Side-chain chemistry at a nanobody interface with a Bacillus DUF5640 protein

The site on this Bacillus DUF5640 domain-containing protein posed a problem of mixed chemistry. Its strands and loops set aromatic and aliphatic side chains among polar groups and glycine-rich stretches of backbone, so a binder had to cover oily surface without leaving buried polar atoms unpaired. All structures and effects on binding described here came from computation, and none was measured in a laboratory.

The target sequence was MRFHKLLLASIFTLVLLAGCSSDSSKVVGEWVDQFGVMTFEFKKDGAYTLDSGYGGNEGTYEVDGKNLTLNFNDQTLKFAYNFNGDKLELKGEGDVQPIVLTKVE

The starting binder, a 126-residue nanobody, was EVQLVESGGGLVQAGDSLRLSCTASGRTSPFRVDAWFRQAPGKEREFVSVIRLGDGRTDYADSVRGRFSISADSAKNTVYLQMNSLKPEDTAVYYCAVSVIVLDEDGNIIDISLHWGQGTQVTVSS

Co-folded model of the target and the binder:
Amino acid sequence: MRFHKLLLASIFTLVLLAGCSSDSSKVVGEWVDQFGVMTFEFKKDGAYTLDSGYGGNEGTYEVDGKNLTLNFNDQTLKFAYNFNGDKLELKGEGDVQPIVLTKVE
Amino acid sequence: EVQLVESGGGLVQAGDSLRLSCTASGRTSPFRVDAWFRQAPGKEREFVSVIRLGDGRTDYADSVRGRFSISADSAKNTVYLQMNSLKPEDTAVYYCAVSVIVLDEDGNIIDISLHWGQGTQVTVSS
């Protein structure tokens, strides 16, 4: 086992410990956008996948009570999040409308 | 910024047809998804139809399947909703919406932005 794998495991553990049990638990699962095109999956171990049929990415996510942040390839996508009933709303930066997600399960 | 302009709404009788248009301008991407939603008075906005411009795949709400058809003219940056066999239950404000997906060279999604038009009224009298 190389040092970089141990570092990844340590970082992953810290992300899990830093996550809020309530909101972090609520995001776990598979979600589809209101267009039926984009699929987000948030895993219990702090991993995510995002697929749009055109492309996608995967990496780690964080939930900090205000923002949901996706980390991939030294880049980030940051969304303000809001639970609205059974839906999860993600709003990017700027003057854009929220993505509204419905849980698939 | 993306701007969307809907047109083609109006007052029609049950059984009639209408064709809605949605023209996009500003920053766009070939990796976008165009959709129609509608909102009847006192109800939540509901999905009607979607087209993925990259591969032309479409989908429809069950309430309109077989009656409505979505299509695109990429050269004009325009998406159409052909509405046939209209019913009074189809009365609503119809909104076009665009999800613009930005990919890097490796196919990673690096940005997603969602845009709505202002809406066009469709009224179907019995």
């Amino acid at each position: 086992m190389r040092f970089h794998k141990l570092l990844l495991a340590s970082i992953f553990t810290l992300v899990l410990l830093a996550g809020c049990s309530s909101d972090s638990s609520k995001v776990v699962g598979e979600w589809v956008d209101q267009f039926g095109v984009m699929t987000f999956e948030f895993k219990k171990d702090g991993a995510y996948t995002l697929d749009s049929g055109y492309g996608g990415n995967e990496g780690t996510y964080e939930v900090d009570g205000k923002n949901l942040t996706l980390n991939f390839n030294d880049q980030t996508l940051k969304f303000a999040y809001n639970f609205n009933g059974d839906k999860l709303e993600l709003k990017g930066e700027g003057d854009v409308q929220p993505i509204v997600l419905t849980k698939v399960e | 910024e993306v701007q969307l302009v809907e047109s083609g709404g109006g007052l029609v009788q049950a059984g009639d047809s209408l064709r809605l248009s949605c023209t996009a301008s500003g920053r766009t991407s070939p990796f976008r998804v165009d959709a129609w939603f509608r909102q009847a008075p006192g109800k939540e906005r509901e999905f009607v139809s979607v087209i993925r411009l990259g591969d032309g795949r479409t989908d429809y709400a069950d309430s309109v399947r077989g009656r409505f058809s979505i299509s695109a003219d990429s050269a004009k940056n325009t998406v159409y909703l052909q509405m046939n066999s209209l019913k009074p239950e189809d009365t609503a404000v119809y909104y076009c919406a665009v999800s613009v997906i930005v990919l890097d060279e490796d196919g990673n999604i690096i940005d997603i932005s969602l845009h709505w038009g202002q809406g066009t009224q469709v009224t179907v009298s019995s």

Residues were numbered sequentially along each chain, not by an antibody scheme. In each step a script made two swaps in the parent sequence, meaning the best design up to that point.

The first step was V98P+I112F, both in CDR3. Binder Val98 had grazed target Phe35, while Ile112 had packed against target Met38 and Ile99. The variant's predicted affinity came out far behind that of the parent sequence. No reliable pose emerged, so the cause was uncertain: proline may have distorted the base of the loop, or the ring may have fitted poorly.

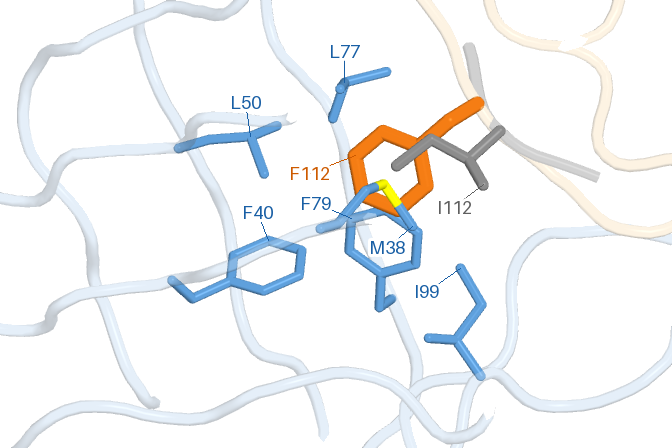
I112F near target Met38, Phe40 and Ile99, with the old side chain in gray, the new in orange and target residues in blue. The close-ups each come from a single predicted structure, whose polar contacts are dashed; the text goes by what most predictions agree on, which may be fewer bonds.

In L103Y+I109L, binder Leu103 had rested on target Tyr54, and Ile109 had covered target Leu50, Gly55 and Gly56, with a backbone hydrogen bond to Asn57. The model judged the variant a likely looser binder. Tyr103 hydrogen-bonded to target Ser52 and Leu109 kept most of its predecessor's contacts, but binder Arg32 and Leu53 lost backbone hydrogen bonds to target Tyr54. Those losses may have outweighed the gains.

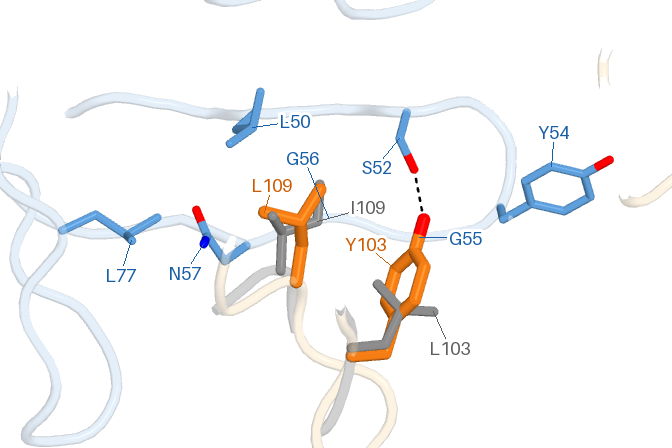
I109L and L103Y with target Leu50, Ser52, Tyr54 and Asn57.

I109S+S113P altered the same isoleucine, along with binder Ser113, which had only brushed target Val96. This variant was expected to bind far less tightly than the parent sequence. Its placement was unresolved. Serine plausibly left target Leu50 uncovered, though proline could also have bent CDR3.

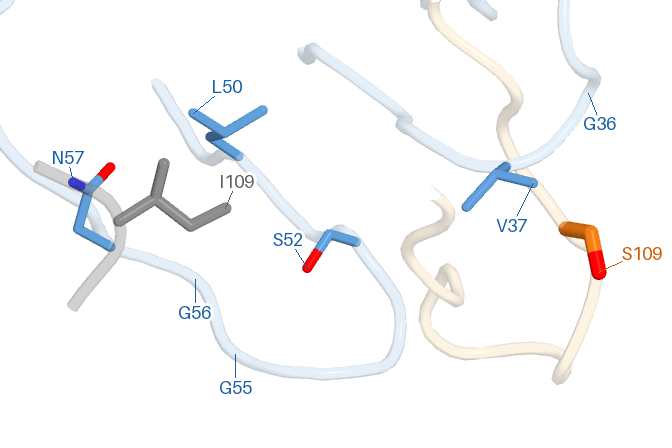
I109S, laid onto the earlier pose, near target Leu50, Gly56 and Asn57.

S99R+L114Y replaced two binder residues that had packed on target Phe35; Leu114 had also touched target Gln97 and hydrogen-bonded to its backbone. Predicted binding was improved, and the variant became the parent sequence. Arg99 spanned target Phe35 and Met38 and hydrogen-bonded to the backbone of Ser52. Tyr114 packed on target Asp33, Gln34, Phe35 and Ile99 and hydrogen-bonded to Asp33. Both offered a nonpolar body with a polar tip, which probably suited this mixed surface, although their contributions could not be separated.

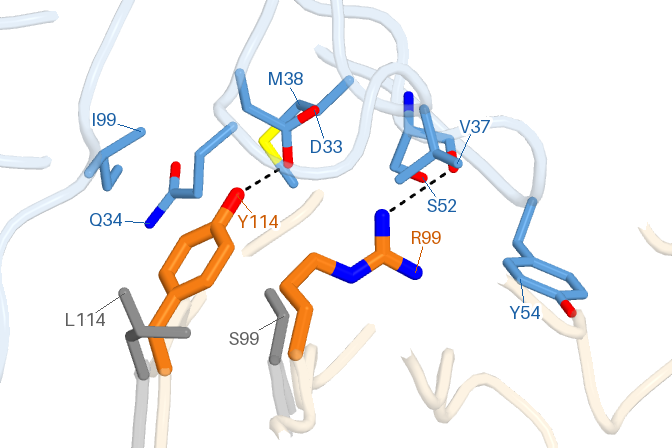
L114Y and S99R among target Asp33, Gln34, Met38, Ser52 and Ile99.

R52G+D55P changed two CDR2 residues at the margin of the site: Arg52 had lightly touched target Gly53 and Tyr54, and Asp55 only the latter. Introduced into the parent sequence, the pair produced a large predicted loss in binding. The model could not place the variant with confidence. Since glycine loosens a backbone and proline restricts it, altered loop shape seemed a likelier cause than the loss of such faint contacts.

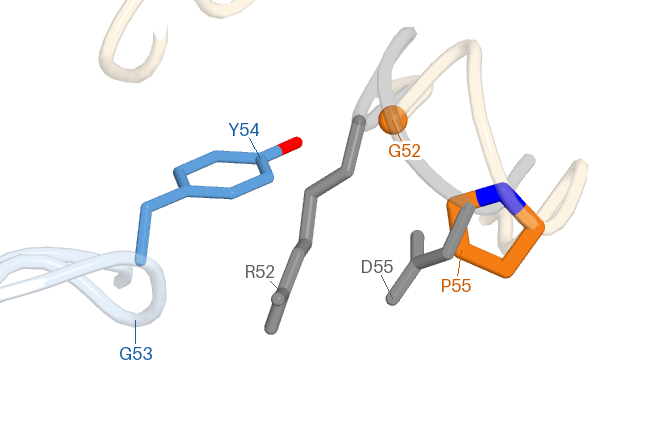
R52G and D55P, laid onto the earlier pose, beside target Gly53 and Tyr54.

In D104V+I109L, binder Asp104 had just reached target Gln75, and Ile109 still lay over target Leu50 and Gly55 to Asn57. The modelled effect was to reduce binding sharply. No dependable pose was found. Leucine at 109 had now appeared in two poorer variants, suggesting a preference for isoleucine's branching, but removing the aspartate's charge may also have mattered.

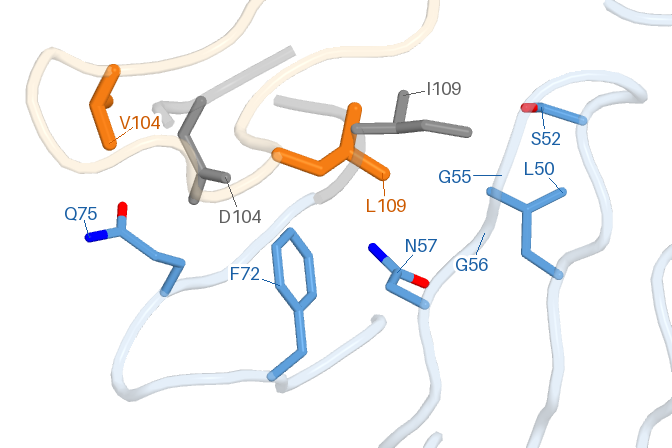
I109L and D104V near target Leu50, Asn57, Phe72 and Gln75.

T28L+F31Y fell in CDR1, where Thr28 had made no steady contact and Phe31 had packed on target Tyr54. Predicted affinity came out ahead of the parent sequence, and both swaps were carried forward. Tyr31 still packed on target Tyr54 and Leu28 had no steady partner, so the contacts did not explain the gain.

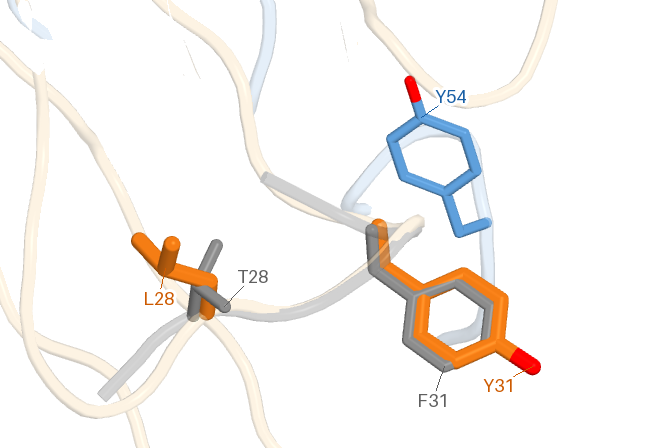
F31Y and T28L with target Tyr54.

R99L+L103Y exchanged the binder arginine that bridged target Phe35, Met38 and Ser52, and a leucine that by then only skimmed target Tyr54 and Gly55. The prediction put the variant on a par with the parent sequence, which was retained. Leu99 packed on target Phe35, Val37 and Met38, while Tyr103 covered Tyr54 and Gly55 and hydrogen-bonded to Ser52. The tyrosine may have taken over the arginine's polar role; in this pairing, position 99 did not appear to need a charge.

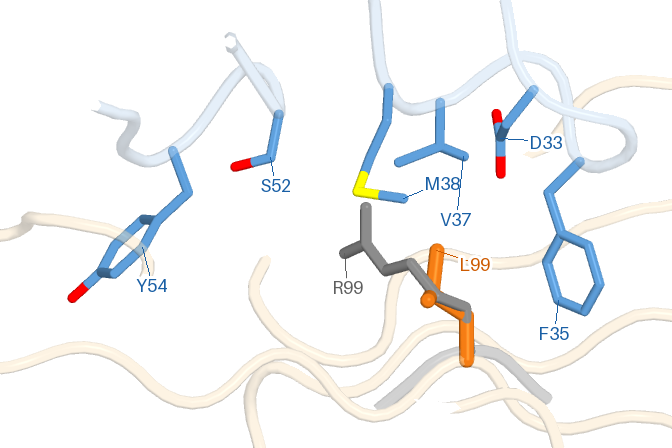
R99L among target Phe35, Val37, Met38 and Ser52.

V102D+Y114L combined a swap at binder Val102, which had no steady partner, with replacement of the tyrosine that bonded to target Asp33 and packed around Phe35. The variant was expected to bind less tightly than the parent sequence. Leu114 packed only on target Phe35, Asp102 found no steady contact, and binder Arg99 traded target Ser52 for a salt bridge with Asp33. The result was consistent with a contribution from the tyrosine's ring and hydroxyl.

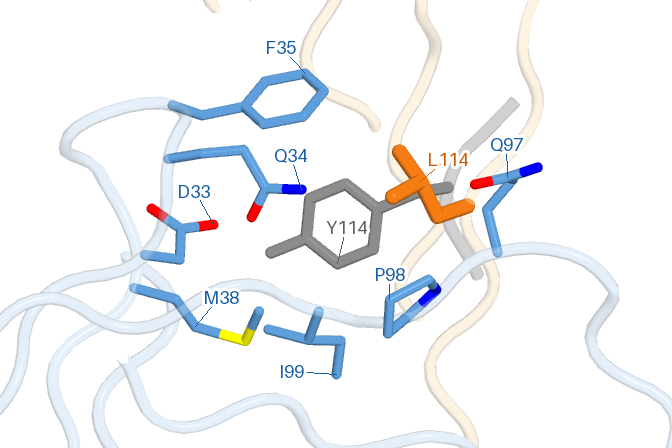
Y114L near target Asp33, Gln34, Phe35 and Ile99.

In Y31R+R99K, binder Tyr31 had leaned on target Tyr54, and Arg99 had reached across target Phe35 and Met38 to Ser52. Computed binding was severely impaired. Arg31 still touched target Tyr54. Lys99 formed a salt bridge with target Asp33 but gave up Met38 and Ser52, and binder Tyr114 no longer packed on Asp33. The lysine may have competed with the tyrosine for that carboxylate.

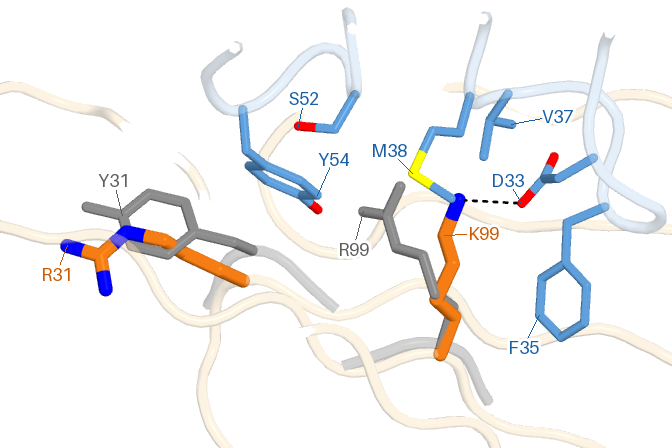
R99K and Y31R with target Asp33, Phe35, Met38, Ser52 and Tyr54.

V50P+R99K paired the same arginine swap with one at binder Val50, which had packed on target Phe35. Together they produced a large predicted loss in binding. Pro50 made no steady contact. Lys99 kept target Phe35 and Met38 but again turned to Asp33, and binder Tyr114 again lost its packing there. The repetition implicated lysine, though proline may independently have disturbed the strand leading into CDR2.

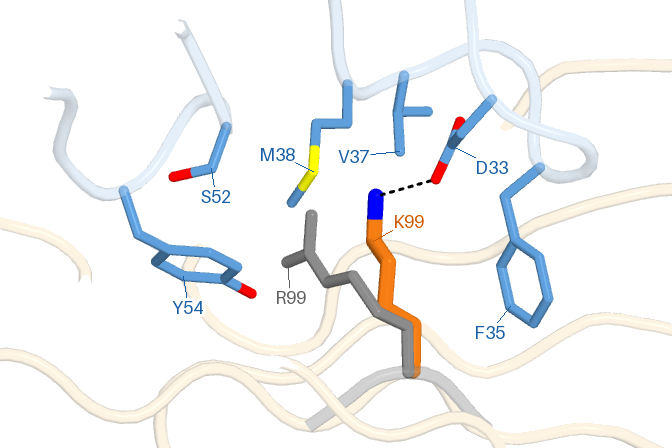
R99K among target Asp33, Phe35, Met38 and Ser52.

In A97I+L103V, binder Ala97 had sat against target Phe35, and Leu103 had made glancing contact with target Tyr54 and Gly55. The computed effect was to weaken binding greatly. Ile97 still touched target Phe35, but Val103 had no steady partner, binder Gly107 lost its backbone bond to target Gly56, and Ile109 left target Ser52 and Gly55. Extra bulk at the base of CDR3 may have shifted the loop.

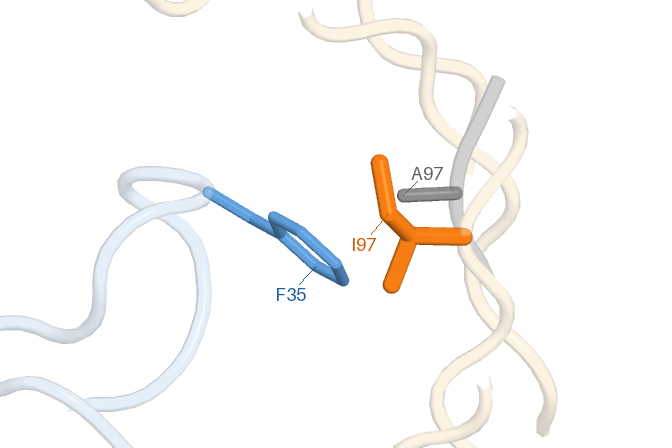
A97I against target Phe35.

G107L+Y114N replaced the binder glycine whose backbone bonded to target Gly56 and the tyrosine lying over target Asp33 to Phe35. Predicted affinity came out behind the parent sequence. Leu107 preserved the backbone bond, whereas Asn114 merely grazed target Asp95 and Gln97 to Ile99, and binder Arg99 moved from target Ser52 to Asp33. Asparagine was probably too small to do the tyrosine's work.

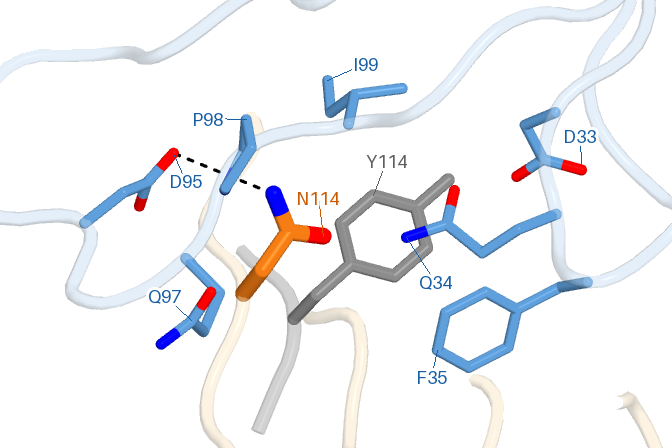
Y114N near target Asp33, Phe35, Gln97 and Ile99.

In D111V+I112D, binder Asp111 had scarcely touched target Leu77, while Ile112 had packed on target Met38 and Ile99. The model rated this variant a likely much looser binder. It gave no trustworthy pose, but pressing a carboxylate against those nonpolar side chains would presumably have cost hydration with nothing in return.

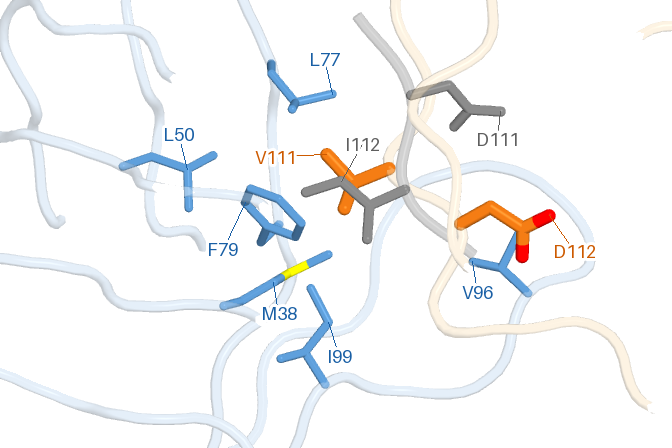
I112D and D111V near target Met38, Leu77 and Ile99.

A35L+I101W enlarged binder Ala35, which had contacted target Phe35, and Ile101, which had contacted target Tyr54. The variant was predicted to bind far less tightly than the parent sequence. Trp101 spread over target Val37, Met38, Ser52 and Tyr54, and Leu35 stayed on Phe35, yet binder Val33 and Phe37 lost their packing on target Phe35 and Gln34, respectively. The larger side chains seemed to have displaced their neighbours.

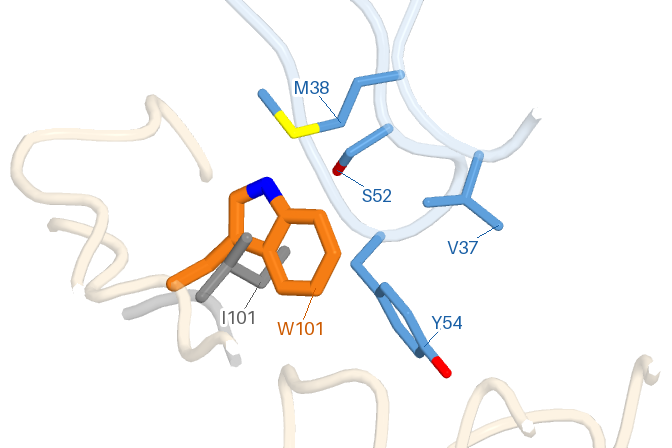
I101W among target Val37, Met38, Ser52 and Tyr54.

In G54R+N108F, binder Gly54 had made a backbone hydrogen bond to target Tyr54, and Asn108 had packed on target Phe72. Modelled binding was improved, and this variant became the parent sequence. Arg54 lay against target Tyr54, Phe108 covered target Asn57, Phe72 and Asn73, and binder Asp104 gained a hydrogen bond to target Gln75. Broader packing on the two aromatic rings probably outweighed the loss of backbone bonds at binder positions 54 and 107.

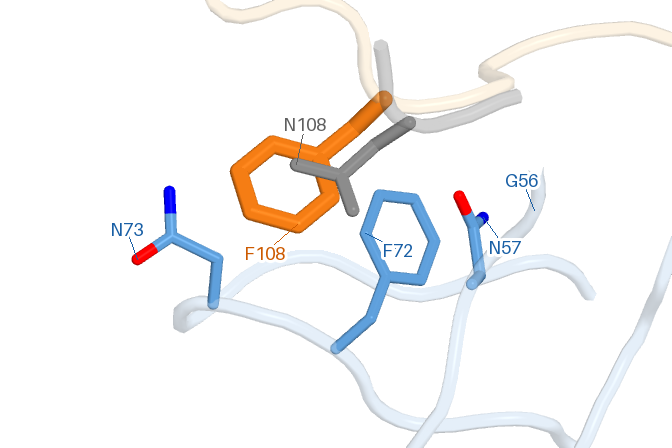
N108F with target Asn57, Phe72 and Asn73.

Y31D+F108L removed the binder rings that had packed on target Tyr54 and on target Asn57, Phe72 and Asn73, respectively. The pair produced no net change in predicted binding and was not carried forward. Asp31 still touched target Tyr54, and Leu108 retained target Asn57 and Phe72. Neither position appeared to require an aromatic residue, unless the two effects cancelled.

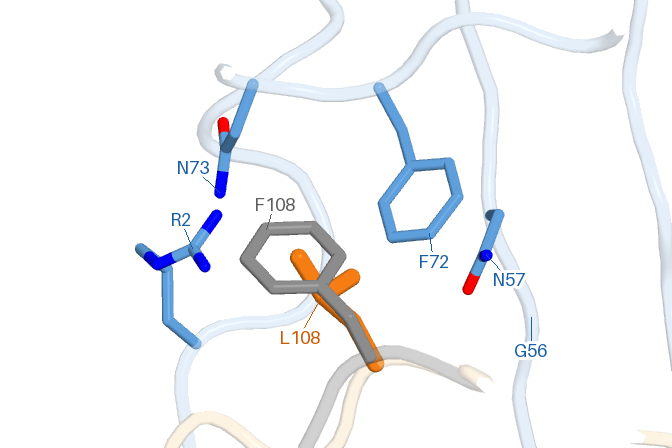
F108L beside target Asn57, Phe72 and Asn73.

In A97M+V98W, binder Ala97 had packed on target Phe35 and Val98 had barely reached it. The predicted effect was to reduce binding steeply. Met97 kept its contact, but Trp98 had no steady one. Binder Phe37 left target Gln34, Arg99 switched from target Ser52 to Asp33, and Asp104 lost target Gln75. Crowding at the base of CDR3 was again a plausible cause.

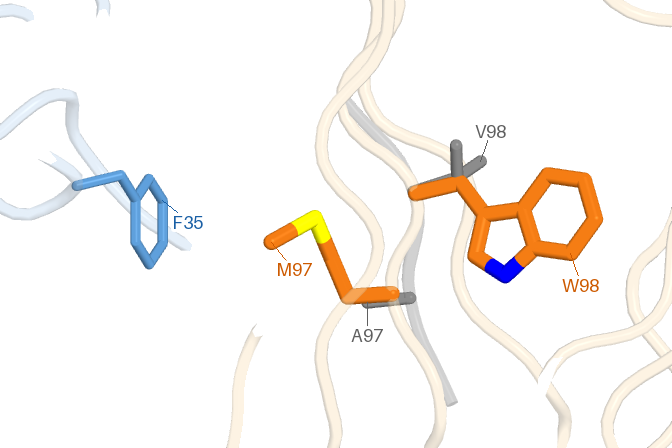
A97M and V98W near target Phe35, with the old binder laid onto the new pose.

The best design overall carried T28L+F31Y+G54R+S99R+N108F+L114Y. It was predicted to bind far better than the starting nanobody, with a confidently modelled interface.

Its sequence was EVQLVESGGGLVQAGDSLRLSCTASGRLSPYRVDAWFRQAPGKEREFVSVIRLRDGRTDYADSVRGRFSISADSAKNTVYLQMNSLKPEDTAVYYCAVRVIVLDEDGFIIDISYHWGQGTQVTVSS

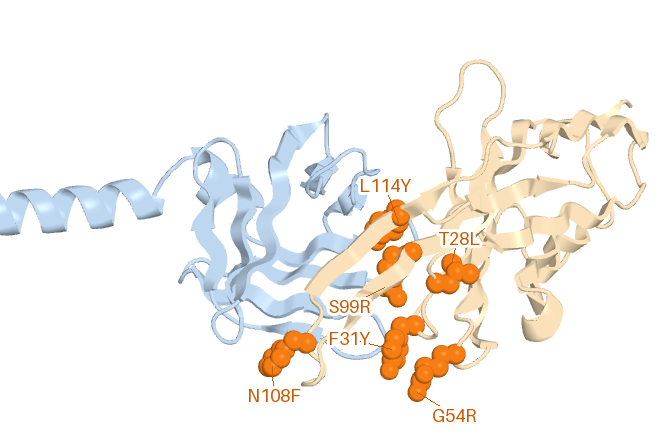
The whole final complex, with the target in pale blue, the binder in pale orange and side chains that differ from the start as orange spheres.

Because swaps came in pairs, the preferences of single positions remained inferences. The predictions favored enclosing target Phe35 with binder Val33, Phe37 and small alanines at 35 and 97. Beside these, they favored tyrosine at 114, bonded to target Asp33, and arginine at 99, reaching over target Met38 to Ser52; leucine served at 99 when accompanied by Tyr103. Isoleucine was preferred at 109, over target Leu50, and at 112, against target Met38 and Ile99. Target Phe72, also touched by binder Ile110, was suited by phenylalanine or leucine at 108. Target Tyr54 was flanked by binder Tyr31 and Arg54, with aspartate also tolerated at 31.

The predictions disfavored variants with extra bulk around target Phe35, polar replacements for the isoleucines at 109 and 112, prolines in or beside CDR2 and CDR3, or lysine at 99. A salt bridge from binder position 99 to target Asp33 arose only in variants predicted to bind more weakly, so the models favored leaving that carboxylate to the tyrosine at 114.